Designing a nanobody against a GntR family regulator

A protein surface that mixes opposite charges with small nonpolar patches poses a chemical problem: a binder must cover the patches without stripping water from charges it cannot pair. The site considered here, on a DNA-binding GntR family transcriptional regulator from Nocardiopsis, is such a surface. The binder is a nanobody, numbered sequentially along its chain. All structures and binding effects described here are predicted by computation, and none has been measured.

Target sequence: MANTPEQPYLKVLNALRSAVDSGSLSPGDKYPSINELVKEHGVAPTTARRALTKLQEAGIAEPRHGIGWFVTVPPPPQATLEERVASLEVEVRELREQLDSRVS

Starting nanobody: QVQLQESGGGLVQAGGSLRLSCAASGSISSIARTDWDRQAPGKQRELVATIQSNGEAYYADSVKGRFTISRDNAKNTVYLQMNSLKPEDTAVYYCNALIRTLSGRYYYYWGQGTQVTVSS

Computed backbone of the complex, before any changes:
Amino acid sequence: MANTPEQPYLKVLNALRSAVDSGSLSPGDKYPSINELVKEHGVAPTTARRALTKLQEAGIAEPRHGIGWFVTVPPPPQATLEERVASLEVEVRELREQLDSRVS
Amino acid sequence: QVQLQESGGGLVQAGGSLRLSCAASGSISSIARTDWDRQAPGKQRELVATIQSNGEAYYADSVKGRFTISRDNAKNTVYLQMNSLKPEDTAVYYCNALIRTLSGRYYYYWGQGTQVTVSS
Repeated sequence: MANTPEQPYLKVLNALRSAVDSGSLSPGDKYPSINELVKEHGVAPTTARRALTKLQEAGIAEPRHGIGWFVTVPPPPQATLEERVASLEVEVRELREQLDSRVS
Repeated sequence: QVQLQESGGGLVQAGGSLRLSCAASGSISSIARTDWDRQAPGKQRELVATIQSNGEAYYADSVKGRFTISRDNAKNTVYLQMNSLKPEDTAVYYCNALIRTLSGRYYYYWGQGTQVTVSS
């Protein structure tokens, strides 16, 4: 079911994804600017921005204010706040046990 | 293991120059991108300059023409040459880098920061 024409948006998204997958764009490289994507693909600026935002949601693009969009990698899985607290509680308990053993 | 160490900060009079260094050490395959960010008291951290592995560099508008980012691949070191310094440039400067380790995976690394203070 298609509620709006999505071919221009998907064209840009697929082109950028393919460049990343092939290695034409590598982690750390700059993506084409919104203006360059508009010229290259004949799309509206909002269409180009939508494609970059989808790459950002996938963890392979990041914007750097005033400079542009960059190829990045997904962050490693991060422990939740609860998991981090639990880990710290274990560490505190272990340190207290070392102190209770009195030196040795 | 990869570590970044900044150096070269200090106190300088307006109109002066400083050169910051960010030295990377450890199990490095390649450095994909190095950024210099800065944070002044009470302000948001902002990107100042970035350099890619191919040597292309990009700058925030506030520093264009005054700052130059460069690298020495033999030393795994990135430099920020800061000329015509203004009191508004006063901040802690951080280097951070996207680095491919010998495992083949990419990770971000951050330095501890170096203080730059520009007096009028």

At the start, the binder's Arg33 in CDR1 forms a salt bridge with target Glu62, while binder Asp35 and Asp37 pair with target Arg64. Framework Leu47 and CDR2 cover the target's Lys30, Ile67 and Phe70, and CDR3 reaches its Pro27, Thr72 and Val73. Each variant alters the binder in the best design so far and is compared with that design.

Q52A + Y58D + L102A gives a predicted loss. In CDR2, Gln52 starts out hydrogen bonded to the backbone of target Lys30, and Tyr58 lies against target Lys30 and Ile67. Leu102 in CDR3 has no lasting contact. Alanine cannot make that hydrogen bond and aspartate offers less surface than tyrosine, but the variant has no reliable binding pose from which to assign blame.

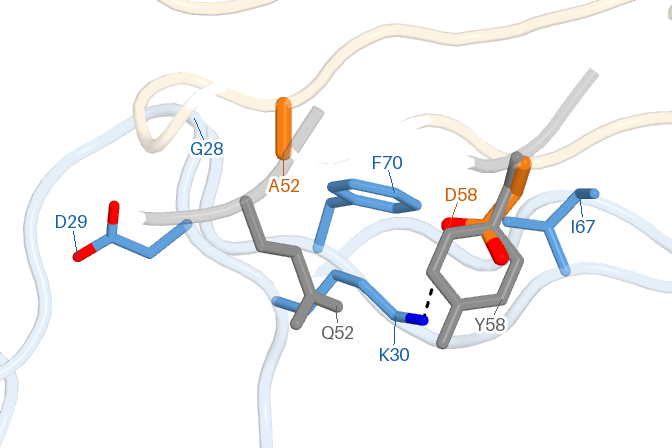
Y58D and Q52A near target Asp29, Lys30, Ile67 and Phe70, with old side chains gray, new ones orange and target residues blue. Throughout, dashed lines are the polar contacts of just the one model drawn; some don't hold up in repeat predictions, and the text doesn't count them.

With A32P + Y58K + Y59F, predicted affinity falls. Binder Ala32 and Tyr59 only graze the target, whereas Tyr58 covers target Lys30. No dependable pose emerges. A lysine facing another lysine may be repelled, and proline may constrain the CDR1 backbone.

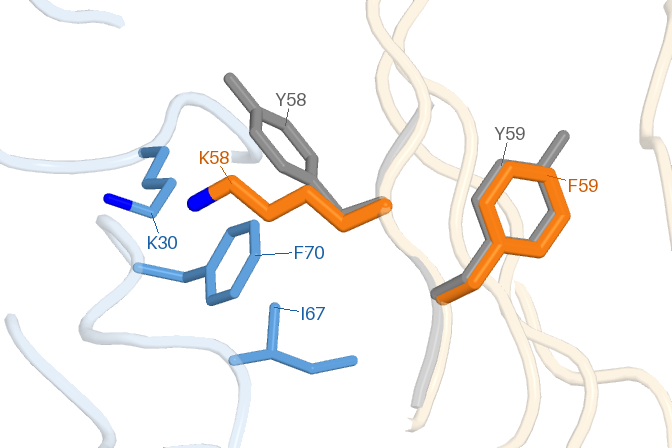
Y58K and Y59F beside target Lys30, Ile67 and Phe70.

R33I + Y58F + Y108F is predicted to be damaging. Isoleucine cannot keep Arg33's salt bridge to target Glu62, and phenylalanine lacks the hydroxyl with which Tyr108 can bond to target Thr72. The pose becomes uncertain, perhaps because polar target groups lose their partners.

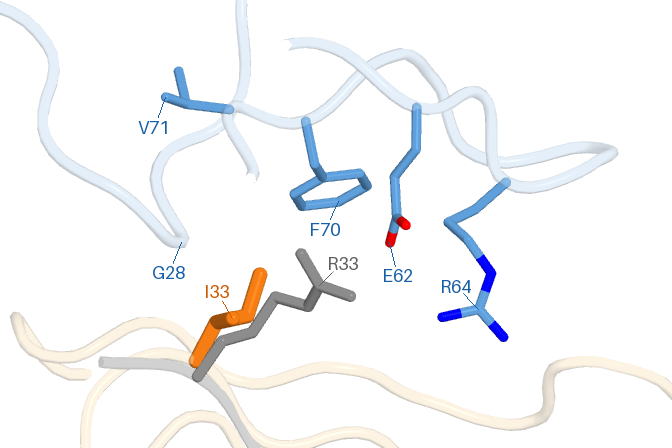
R33I near target Glu62, Arg64 and Phe70.

A32P + R33K + D35N also brings a predicted loss. In CDR1, lysine keeps the charge that faces target Glu62, but asparagine removes one that pairs with target Arg64. Weaker charge pairing or a stiffened loop could be responsible, though the new contacts cannot be read with confidence.

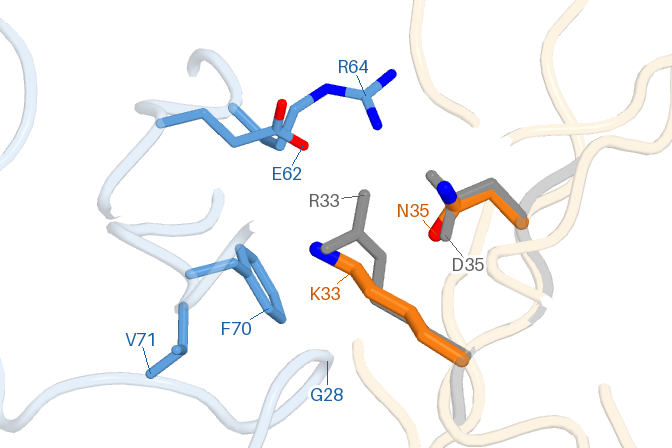
R33K and D35N with target Glu62, Arg64 and Phe70.

Predicted affinity falls for Y58F + Y59E + Y108D, which yields no trustworthy pose. Position 58 keeps a ring for target Lys30 and Ile67, but two acids enter the binder. Aspartate at 108 is probably too short to reach target Thr72 as tyrosine does.

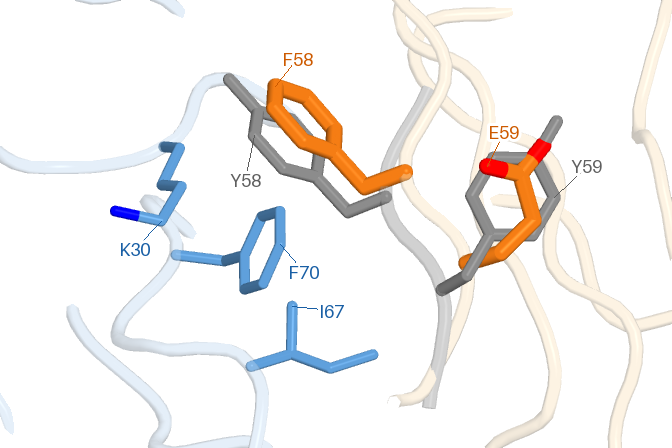
Y58F and Y59E near target Lys30, Ile67 and Phe70.

Q52A + R105Y + Y108F produces a predicted gain. In CDR3, Arg105 has no stable partner, but its replacement tyrosine rests on target Pro76, a favorable pairing of rings. Ala52 and Phe108 give up the hydrogen bonds to target Lys30 and Thr72 and make only glancing contact. Meanwhile, binder Ser53 gains hydrogen bonds to the backbone of target Pro27 and Gly28. The new contacts plausibly outweigh the lost ones, and all three changes are carried forward.

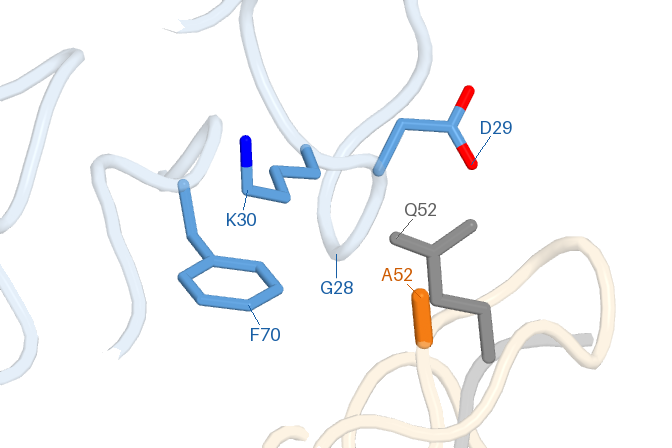
Q52A beside target Gly28, Asp29, Lys30 and Phe70.

D35Q + Y58Q + L98N causes a large predicted loss, with no credible pose. The three amides replace a salt bridge to target Arg64, a ring on target Lys30, Ile67 and Phe70, and a CDR3 leucine on target Pro27. Neutral polar groups are likely poor substitutes for either charge or nonpolar surface.

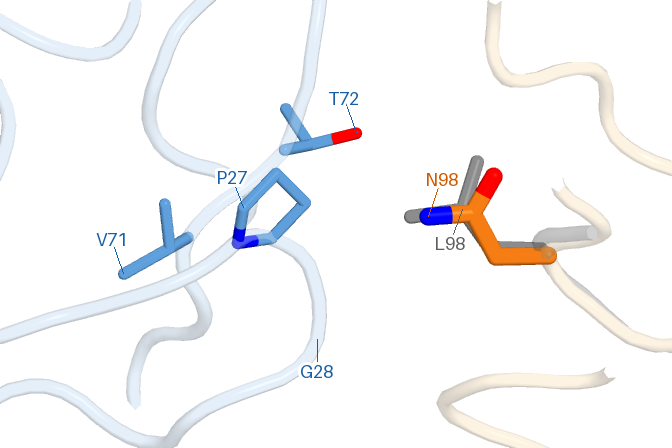
L98N near target Pro27, Gly28, Val71 and Thr72.

For A32G + N54T + Y106F, predicted affinity falls sharply. Beforehand, binder Asn54 makes a backbone hydrogen bond with target Asp29, and Tyr106 covers target Pro27 and Val73. Such mild substitutions might preserve both, yet the pose is no longer reliable. The contacts do not explain the size of this effect.

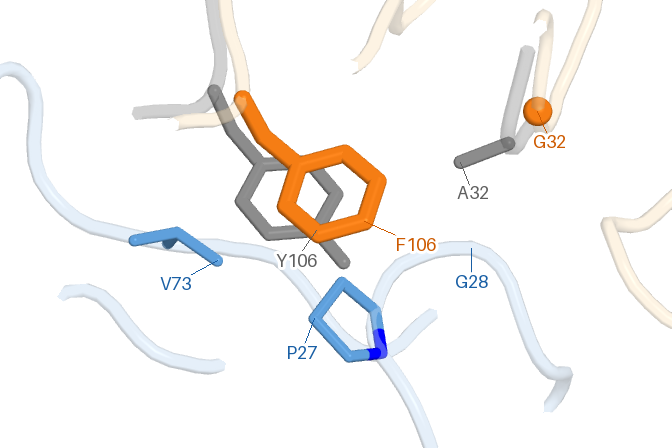
Y106F and A32G near target Pro27, Gly28 and Val73.

T50V + Y58E + Y107S is predicted to be damaging. Valine should suit target Phe70, which Thr50 touches, and glutamate could pair with target Lys30, but no firm pose confirms either idea. The cost may lie in removing rings, including that of Tyr107 from target Pro76.

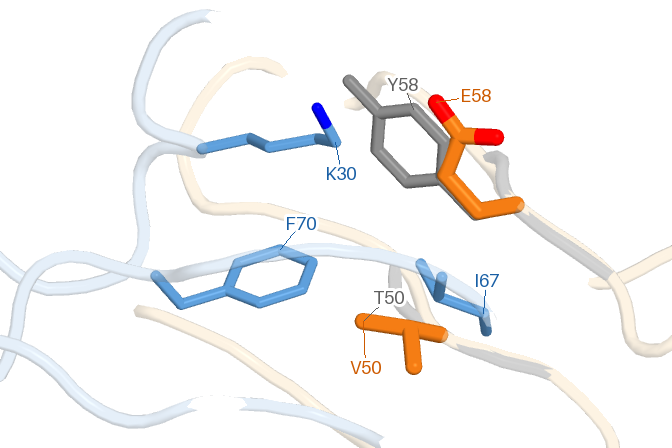
Y58E and T50V with target Lys30, Ile67 and Phe70.

A large predicted loss follows S53T + L98D + Y105E. Binder Ser53 sits close against target Gly28, where an extra methyl may not fit, while Leu98 and Tyr105 cover target Pro27 and Pro76. The new pose is unresolved, but acids would shed water at these prolines without finding a countercharge.

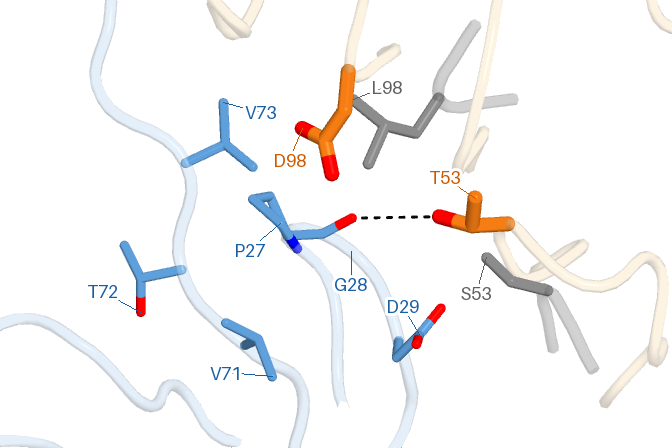
S53T and L98D near target Pro27, Gly28 and Asp29.

T50V + A52Q + Y58D is predicted to be advantageous. Val50 keeps the contact with target Phe70, now through a wholly nonpolar side chain. Restored Gln52 lies against target Asp29 and Phe70 and regains its bond to the Lys30 backbone, although binder Ser53 loses its contacts. Asp58 leaves target Phe70 but still touches Ile67 and adds a salt bridge to Lys30. This becomes the best design so far. Y58D and T50V each appeared earlier in a predicted loss, so a group's outcome is no verdict on each member.

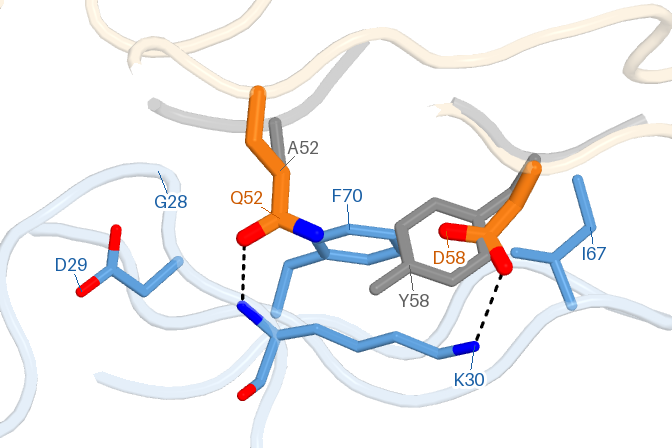
Y58D and A52Q with target Asp29, Lys30, Ile67 and Phe70.

With L102A + F108Y, predicted affinity rises, and both changes are kept. Neither residue at 102 engages the target steadily. Where Phe108 only brushes target Glu62 and Thr72, Tyr108 hydrogen bonds to both and lies against Ala86 and Val90 of a target helix. Target Arg93 also gains salt bridges with binder Asp35 and Asp37, though it comes near the like charge of binder Arg33. The restored hydroxyl is a plausible cause, but an indirect effect of Ala102 cannot be excluded.

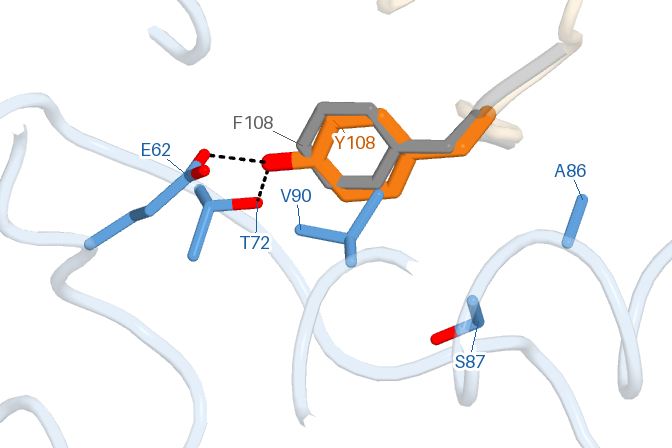
F108Y among target Glu62, Thr72, Ala86 and Val90.

A32V + Y59N + Y107S is predicted to be severely damaging and leaves the pose in doubt. Binder positions 32 and 59 have only marginal contacts, whereas Tyr107 now spans target Pro76, Ala79 and Glu83. Serine cannot cover that area, which may explain why both variants containing it fare poorly.

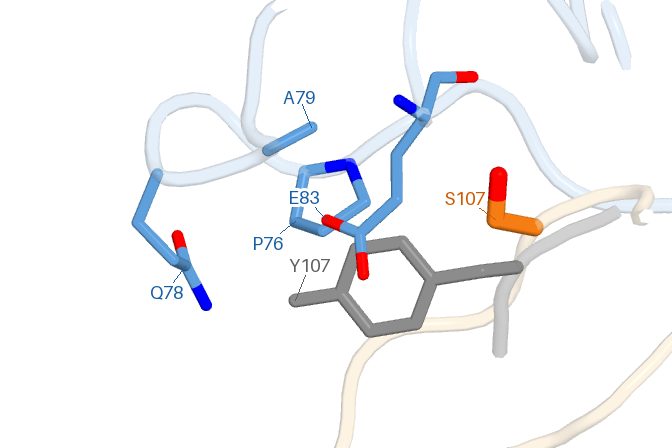
Y107S near target Pro76, Ala79 and Glu83.

Predicted affinity drops steeply with R33M + L98F + Y109N. Methionine removes the charge paired with target Glu62, phenylalanine adds bulk at target Pro27, and asparagine may fall short of target Glu83, to which Tyr109 hydrogen bonds. Without a convincing pose, these possibilities remain inseparable.

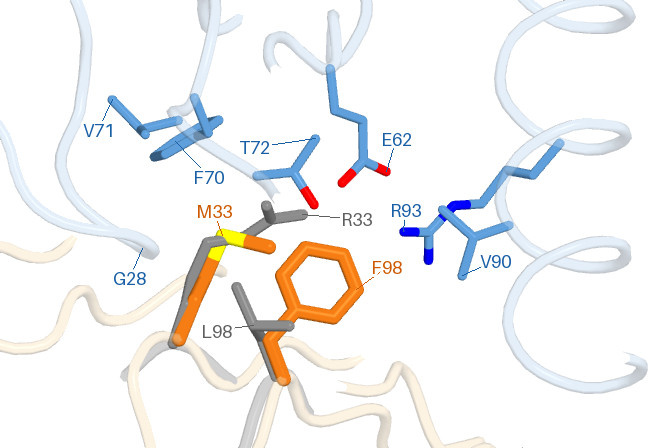
R33M and L98F near target Gly28, Glu62, Phe70 and Thr72.

A32R + L98Y + Y108W gives a predicted loss. Arg32 reaches further than alanine, forming a salt bridge with target Asp29 and a hydrogen bond to the Pro27 backbone. Tyr98 extends from target Pro27 to Gly28 and Thr72 and bonds to the Val73 backbone. However, Trp108 retains only the contact with target Val90, losing both hydrogen bonds. Binder Arg33, Gln52 and Asn96 also lose contacts with target Gly28, Asp29 and Arg93, respectively. The additions apparently fail to repay the disturbance.

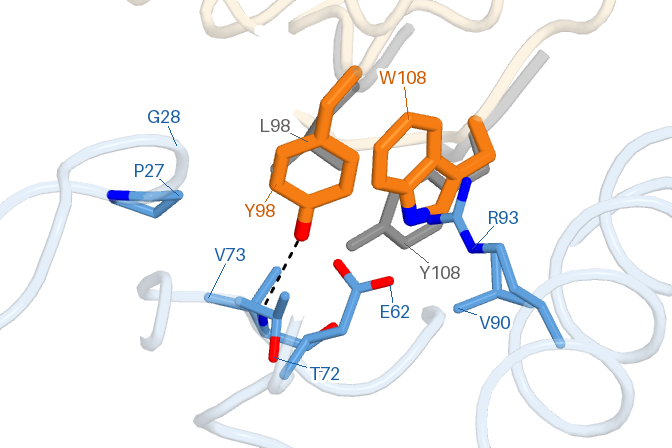
L98Y and Y108W with target Pro27, Glu62, Thr72, Val73 and Val90.

The outcome of R33W + Y59V + Y105W is a large predicted loss. Tryptophan at 33 cannot form the salt bridge with target Glu62, and at 105 it enlarges a ring already seated on target Pro76 and Gln78. Position 59 only skims target Ile67. Lost charge and crowding are reasonable suspects, though no pose is secure enough to check.

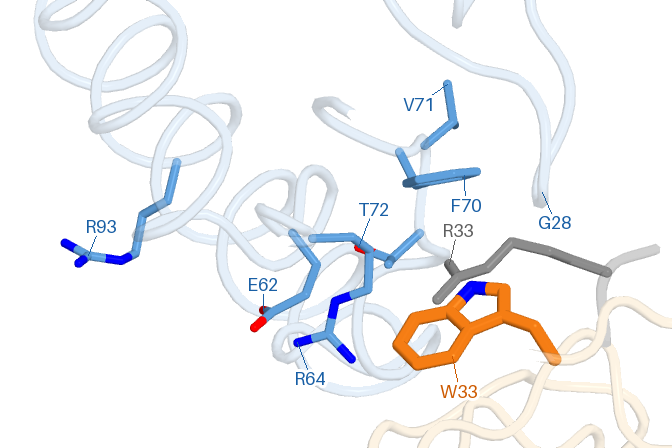
R33W near target Glu62, Arg64, Phe70 and Arg93.

Q52T + D58L + Y108T lowers predicted affinity. Thr52 touches only target Phe70, giving up the Lys30 backbone bond. Leu58 covers target Ile67 and Phe70 but forfeits the Lys30 salt bridge, and Thr108 makes no lasting contact. The binder shifts, and its Asp35 and Asp37 lose target Arg93. Extra nonpolar contact seems insufficient to replace these polar links.

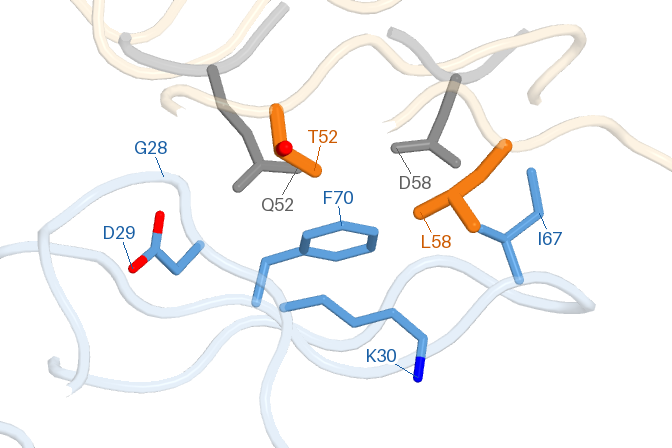
Q52T and D58L beside target Asp29, Lys30, Ile67 and Phe70.

R33K + Y108F results in a large predicted loss. Like arginine, Lys33 pairs with target Glu62 and touches Gly28 and Phe70. Phe108 loses the hydrogen bonds to target Glu62 and Thr72 and the packing against Ala86 and Val90, and binder Tyr105 leaves target Gln78. This points toward the hydroxyl at 108, although Y108F was part of an earlier predicted gain and the lysine may contribute here too.

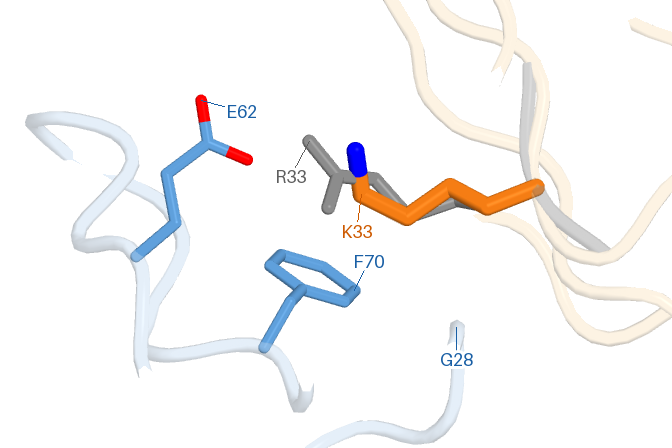
R33K with target Gly28, Glu62 and Phe70.

The best design overall is the one reached with L102A + F108Y. It differs from the start by T50V + Y58D + L102A + R105Y, has a confidently modelled interface, and is predicted to bind far better.

Final nanobody: QVQLQESGGGLVQAGGSLRLSCAASGSISSIARTDWDRQAPGKQRELVAVIQSNGEADYADSVKGRFTISRDNAKNTVYLQMNSLKPEDTAVYYCNALIRTASGYYYYYWGQGTQVTVSS

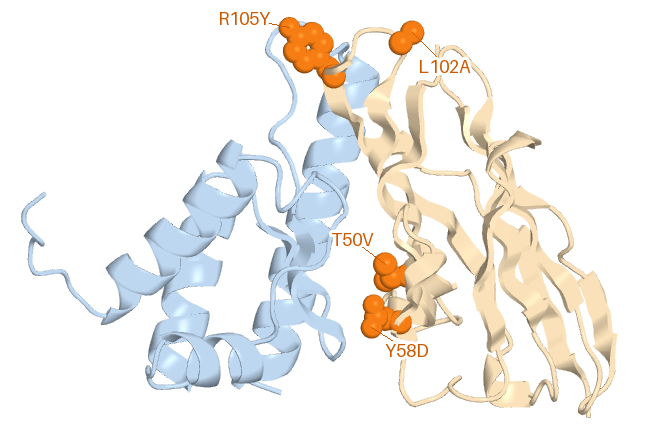
The final complex, with the target pale blue, the binder pale orange and side chains that differ from the start as orange spheres.

Since changes always came in groups, the preferences of single positions are inferences. The predictions favor matched charges on the binder: Arg33 for target Glu62, Asp35 and Asp37 for target Arg64 and Arg93, and Asp58 for target Lys30, with Gln52 bonding to that lysine's backbone. They favor aliphatic side chains at binder positions 47, 50 and 98, against target Ile67, Phe70 and Pro27.

In CDR3 they favor a run of tyrosines. Those at 105 to 107 cover target Pro27, Val73 and Pro76, Tyr108 bonds to target Glu62 and Thr72, and Tyr109 bonds to target Glu83. Framework Trp110 continues along the target helix from Ala86 to Arg93. The predictions argue against replacing Arg33, placing acids over the target's prolines, shrinking Tyr107, or adding bulk at the expense of the hydrogen bonds from Tyr108.